Our target is the immunity protein CdiI from Burkholderia pseudomallei: MNIDLQRRYDSSDDFFSLGGSVVMKLSADAAIAVCERAGQHGLVVARIEGGIWHFPGFEARLDCIWDGIDPPVDVGVAEQNNLAAAEFVRSESQEHDVFVVTAPEITGW

We start from this 86-residue minibinder: NLVRGFFREWKKLRREYPYRPPGFAEAASVVMEVFGFMLSRRRERGDVTPEEVREKAREFAESLPPSERERALRIVEEILEAAAAQ

Here is the predicted structure of the unmutated complex.
């Protein structure tokens, strides 16, 4: 898989097709879409870490961390969790412009 | 499962950040890259070893100034030891 570590991605499609969990830096819009679509891909959002984008790197901010539920979890629990994750990104996007999403499979690590 | 243990310990350590020495943000970047490697390796081969984690951590930390590099590697080791103790 060919994830560019110096790029902020703007598409959730890239996240799912390239396996972006933990490593892919996402714009706020892409991260929201990842969280909202994660359940359809069998994923639960376990952690979001956001910050400030300084090309070609990411300044992680301690005031922009969200912890989700750990797998294994059922689909309904994952869906509720992932919607809360999307809301976190939405609320934080005023002050933070890059997000990293950790999204393991619902069935476990 | 080293991946789950590492993630658990990383979450705890990250929450304690205000009580950690200066330079923790740079080290956190290395830890996140290492964790991404661990997930990728587990997905590809079903497991990852502590020594593979250490080797990859050294790789990711090479872009840092020497003092920050040493700090980052110490944090990775701390997480590994905590994950293994459980």
């Amino acid at each position: 898989m060919n994830i560019d570590l110096q790029r902020r991605y703007d598409s959730s499609d890239d996240f799912f097709s390239l396996g972006g969990s933990v490593v892919m830096k996402l714009s706020a819009d892409a991260a929201i879409a990842v969280c909202e679509r994660a359940g359809q891909h069998g994923l639960v959002v376990a952690r979001i870490e956001g910050g400030i984008w300084h090309f070609p790197g990411f300044e992680a901010r301690l005031d922009c961390i969200w912890d989700g539920i750990d797998p294994p979890v059922d689909v309904g629990v994952a869906e509720q969790n992932n919607l809360a994750a999307a809301e976190f990104v939405r609320s934080e996007s005023q002050e933070h412009d890059v997000f990293v999403v950790t999204a393991p499979e619902i069935t476990g690590w | 499962n080293l991946v789950r243990g590492f993630f658990r310990e990383w979450k705890k350590l990250r929450r304690e950040y205000p009580y950690r020495p200066p330079g923790f943000a740079e080290a956190a970047s290395v830890v996140m890259e290492v964790f991404g490697f661990m997930l990728s390796r587990r997905r590809e081969r079903g497991d990852v070893t502590p020594e593979e984690v250490r080797e990859k951590a050294r790789e990711f930390a090479e872009s840092l100034p020497p003092s920050e590099r040493e700090r980052a590697l110490r944090i990775v080791e701390e997480i590994l030891e905590a994950a293994a103790a459980q």

The site we are looking at combines target strands, carrying Ala46, Arg47, Glu49, Ala60 and Thr102, with loops carrying Val22, Glu105 and Trp109. It offers both charged groups and nonpolar surface. Every structure and binding change here is computed, and none is measured.

## Trial 1: R4W and W10E

We begin in the binder's first helix, with R4W and W10E. The starting design cannot be placed reliably on the target, so we have no contacts for Arg4 or Trp10. The variant scores just as poorly. It has no dependable pose either, leaving no chemistry to interpret, and the starting design remains our baseline.

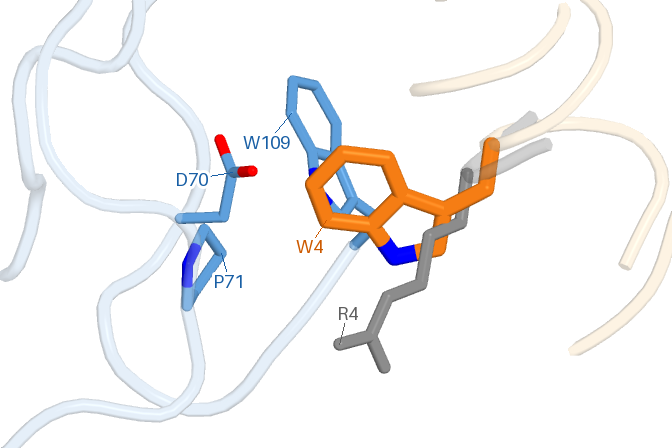
R4W, with the old side chain in gray, the new one in orange, and target Asp70, Pro71 and Trp109 in blue. These views use one predicted model apiece and draw its polar contacts as dashes; some don't hold up in repeat predictions, and the text doesn't count them.

## Trial 2: F24A

Next, F24A trims a binder loop phenylalanine, whose contacts are likewise unknown, to a methyl group. Predicted binding is stronger, and a credible pose emerges. Ala24 makes no consistent contact with the target, so the benefit is probably indirect: losing the ring may let the loop or helices settle differently. We carry F24A forward.

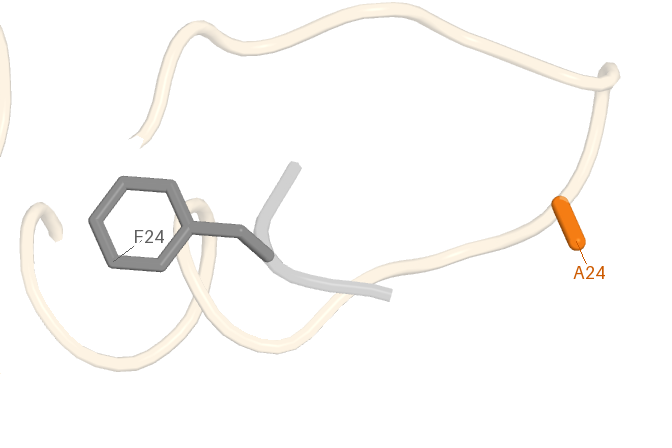
F24A, with the old binder laid onto the new pose and no target residue near enough to draw.

## Trial 3: P22G and F35H

Now we pair P22G, at a loop proline with no steady partner, with F35H in the second helix, where Phe35 rests against target Val22 and Trp109. Predicted affinity is far lower, and the reliable pose is gone. A polar histidine may suit that nonpolar patch poorly, or glycine may loosen the loop; we cannot separate the two. Neither stays.

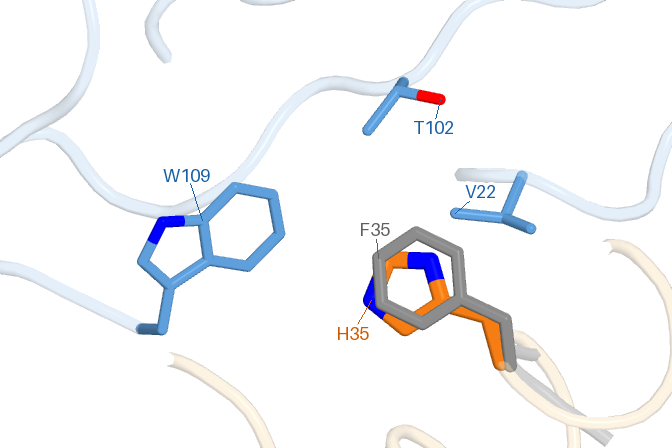
F35H beside target Val22, Thr102 and Trp109.

## Trial 4: M32F and G36V

M32F and G36V both add bulk to the second helix. Met32 and Gly36 graze target Val22 and Val23, and Met32 also just reaches Glu49 and Phe58. The pair scores below the baseline and is dropped. With no trustworthy pose, we can only suspect that this face lacks room for a rigid ring, a branched side chain, or both.

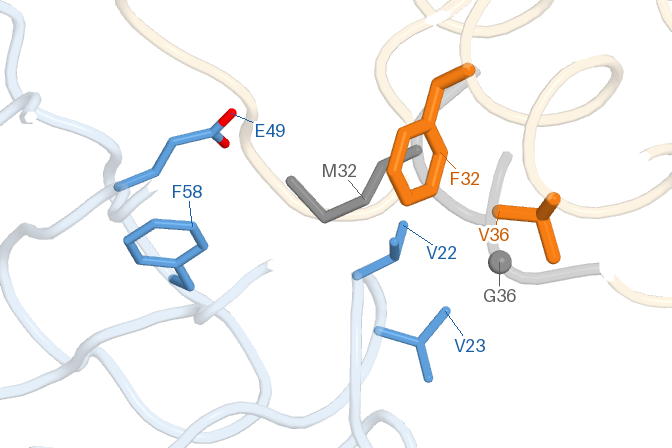
M32F and G36V with target Val22, Val23, Glu49 and Phe58.

## Trial 5: S29E and S40L

On the same helix, S29E and S40L replace two serines that have no regular target contact. Predicted binding is slightly improved. Glu29 brushes target Lys25, while Leu40 brushes Leu18 and Gly19. Elsewhere, binder Lys11 gains a salt bridge to target Asp67 and Phe35 meets target Thr102, though Arg4 loses its hydrogen bond to the backbone of target Pro71. Charge pairing or extra nonpolar contact could explain the small gain. Both mutations join the baseline.

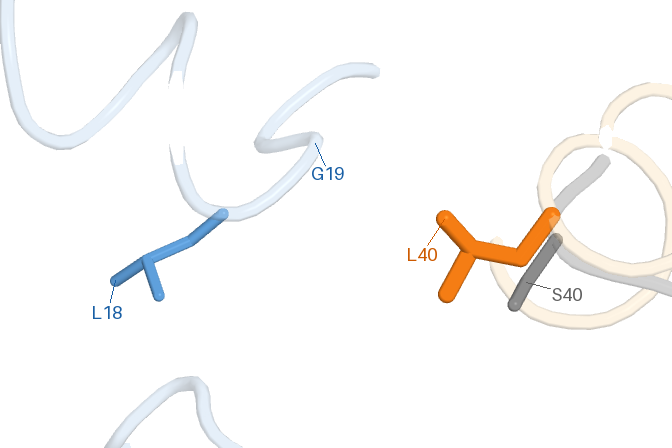
S40L beside target Leu18 and Gly19.

## Trial 6: R8E and F37W

R8E reverses a charge in the first helix, and F37W enlarges a ring in the second. Neither old residue consistently touches the target. Predicted affinity is far higher, and we keep both.

The new side chains have no steady target contact either, but the interface rearranges. Binder Arg14 now lies against target Ala60, Pro18 forms a backbone-to-backbone hydrogen bond with that alanine, and Tyr19 meets target Glu59. Binder Arg15 no longer sits close to the like-charged target Arg47, while the Lys11 salt bridge and Trp10's packing against target Glu49 are lost. The effect seems indirect, and we cannot credit either mutation alone.

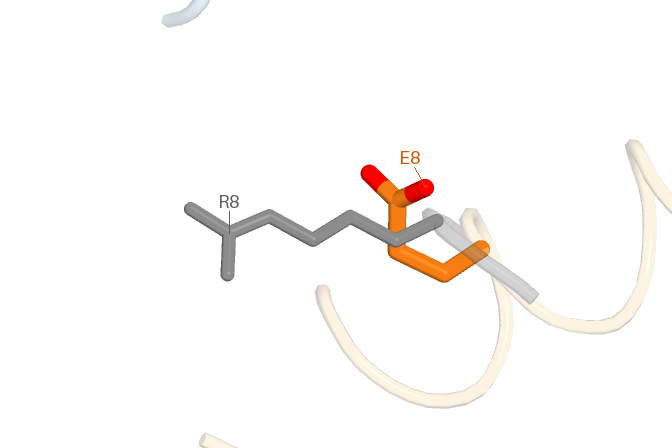
R8E, with no target residue close enough to show.

## Trial 7: F7L and F35L

F7L and F35L exchange two rings for leucines. Phe7, in the first helix, sits against target Ala46, Arg47, Thr102 and Trp109; Phe35 covers target Val22, Thr102 and Trp109. The change is expected to reduce affinity greatly, and no convincing pose remains. Leucine is still hydrophobic, which suggests that size or flat shape matters at one or both positions. The phenylalanines stay.

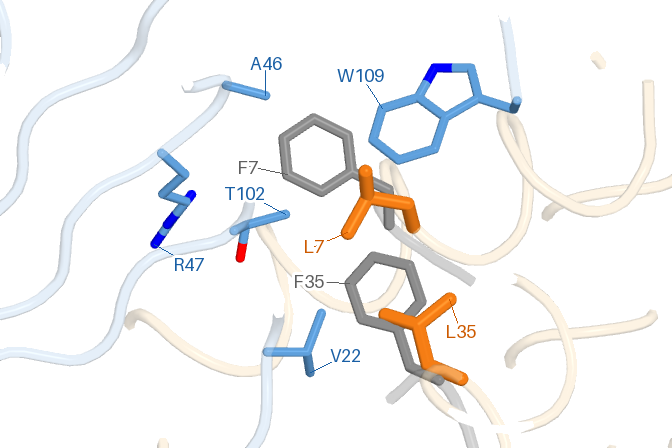
F7L and F35L among target Val22, Ala46, Arg47, Thr102 and Trp109.

## Trial 8: F7M and M32I

F7M puts a flexible chain in place of that same Phe7 ring, and M32I replaces a methionine now resting on target Leu5. Predicted binding is much weaker, so neither is kept. Met7 holds on to target Trp109 but loses Ala46, Arg47 and Thr102, and Ile32 only skims Val22 and Val23. Poorer filling at position 7 is a plausible cause, although isoleucine's branching in the helix may contribute.

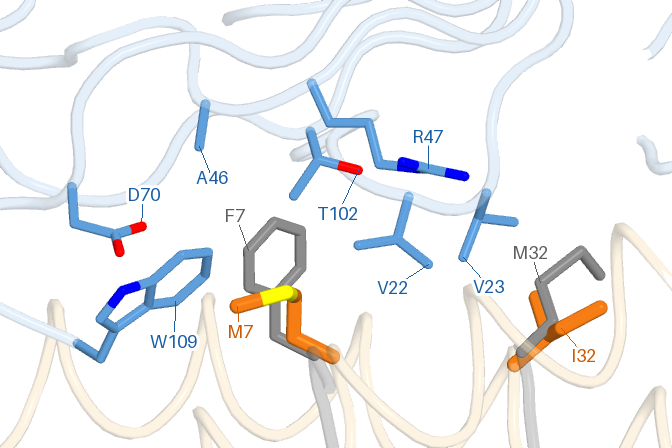
F7M and M32I, with target residues including Val22, Val23, Ala46, Arg47, Thr102 and Trp109.

## Trial 9: W10Y and P22D

Here W10Y changes a first-helix tryptophan that hydrogen-bonds to target Glu49, and P22D changes the loop proline, which now leans on target Pro56. Predicted binding is essentially unchanged, and the baseline stands.

Tyr10 preserves the hydrogen bond and packs against target Val22 and Glu49, so one aromatic donor may stand in for another. Asp22 only grazes target His54, Pro56 and Gly57. Notice that binder Pro18 loses its hydrogen bond to target Ala60, which cautions us against crediting that bond with the gain in trial 6.

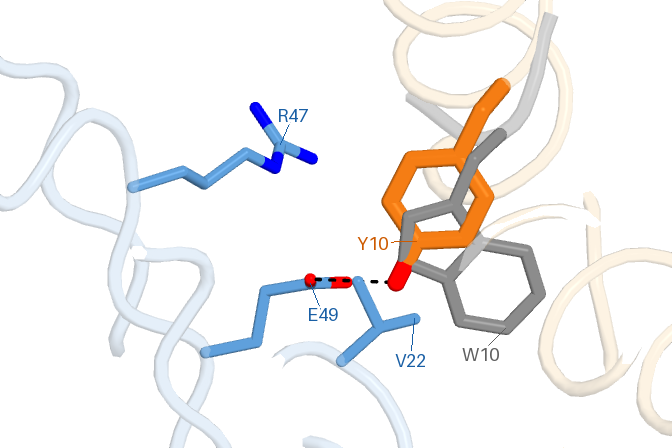
W10Y with target Val22, Arg47 and Glu49.

## Trial 10: P22G and L39V

P22G removes the proline ring beside target Pro56, while L39V shortens a second-helix leucine lying against target Trp109. This design scores below the baseline, and we set it aside. Gly22 has no lasting contact, and Val39 makes only glancing contact with target Ser21, Val22 and Trp109. Thinner packing at either position, or a more flexible loop, could be responsible.

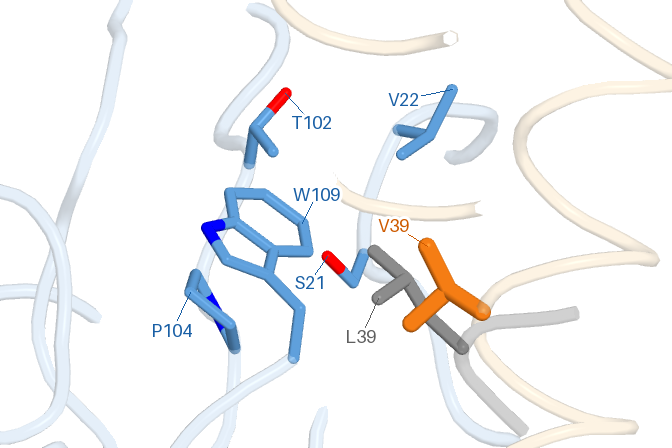
L39V near target Ser21, Val22, Thr102, Pro104 and Trp109.

## Trial 11: R42Y and P65S

Consider R42Y together with P65S. Arg42, in the second helix, lies along target Trp109 and hydrogen-bonds to its backbone; Pro65 is a loop residue without a steady target partner. Predicted binding is sharply reduced, and both mutations are discarded. Tyr42 still packs against Trp109, but the hydrogen bond disappears and the pose shifts. Arginine's reach as a donor may help position the binder, though losing Pro65 could also disturb the fold.

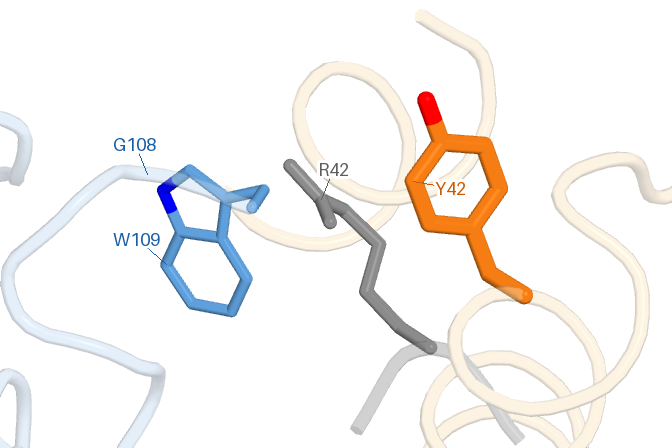
R42Y beside target Gly108 and Trp109.

## Trial 12: F7L and F35A

With F7L and F35A, we return to the two rings that share target Thr102 and Trp109. The variant scores far below the baseline, which we retain. In a shifted pose, Leu7 meets target Val22 and Trp109, and Ala35 scarcely reaches Val22. Neither covers target Thr102. As in trial 7, smaller side chains probably leave this patch underfilled.

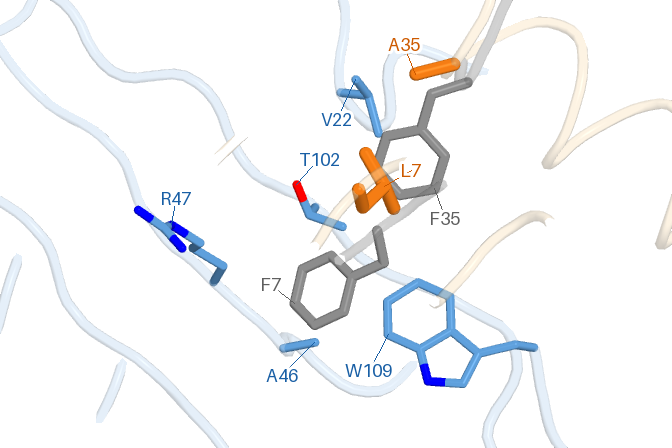
F7L and F35A with target Val22, Ala46, Arg47, Thr102 and Trp109.

## Trial 13: R43M

R43M keeps a long side chain in the second helix but makes it neutral. Arg43 packs against target Leu43 and Glu105, forms a salt bridge with Glu105, and hydrogen-bonds to the backbone of target His41. Predicted affinity is much lower, and the binder can no longer be placed with confidence. Methionine can replace neither polar interaction, so these likely anchor this end of the helix. Arg43 stays.

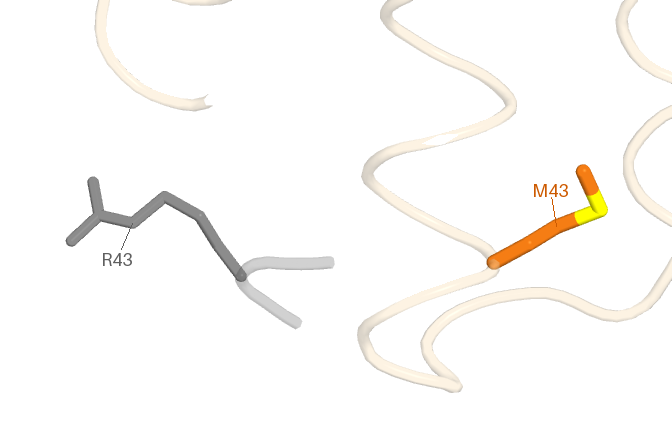
R43M, with the old binder laid onto the new pose and no target residue within drawing range.

## Trial 14: L39Q

L39Q places a polar amide where Leu39 meets target Trp109. This mutation is expected to reduce affinity substantially, and it is not adopted. Gln39 still touches Trp109 and even gains a hydrogen bond to target Ser21, but the pose shifts and binder Arg14 loses its packing against target Glu49 and Ala60. Together with the valine variant, this suggests that position 39 needs both leucine's reach and its nonpolar character.

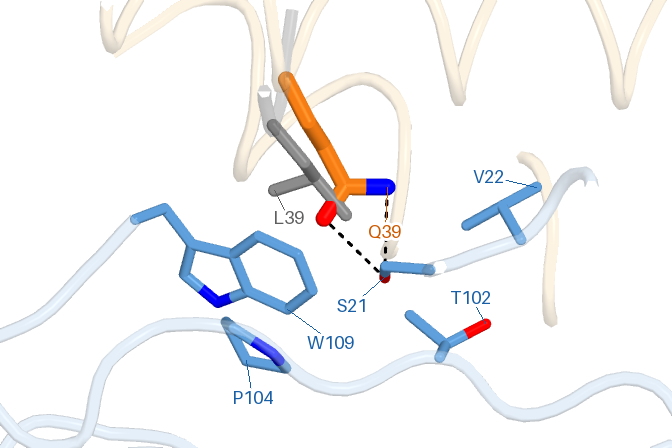
L39Q among target Ser21, Val22, Thr102, Pro104 and Trp109.

## What this target wants

Our best design carries F24A, S29E, S40L, R8E and F37W: NLVRGFFEEWKKLRREYPYRPPGAAEAAEVVMEVFGWMLLRRRERGDVTPEEVREKAREFAESLPPSERERALRIVEEILEAAAAQ

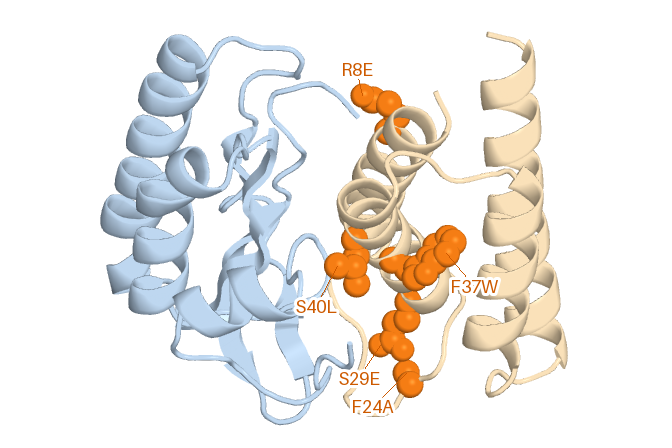
The final complex, with the target in pale blue, the binder in pale orange, and side chains that differ from the start as orange spheres.

Its predicted binding is far stronger than at the start, although the modelled interface is only moderately confident. The retained mutations touch the target lightly at most, so they may work mainly by helping existing interface residues find their places.

The predictions favor a hydrophobic cluster around target Trp109, Val22 and Thr102, built from aromatic rings at binder positions 7 and 35 and a leucine at 39. Binder Asn1, Val3 and Arg4 also flank that tryptophan. Beside the cluster, the predictions favor arginine at 43, to reach target Glu105 and the His41 backbone, and probably at 42, for the Trp109 backbone. Single mutations support positions 39 and 43, whereas 7, 35 and 42 change only in pairs.

Along the first helix, the modelled interface pairs binder Arg4 with target Asp70 and Arg14 with target Glu49. Position 10 also hydrogen-bonds to Glu49, and appears to accept tryptophan or tyrosine. The binder loop that follows rests Pro18, Tyr19 and Pro22 on the target stretch from His54 to Leu62.

What should we avoid? The predictions disfavor shrinking the hydrophobic cluster or making it polar, removing the arginines beside it, and, more tentatively, crowding positions 32 and 36 or putting glycine at 22.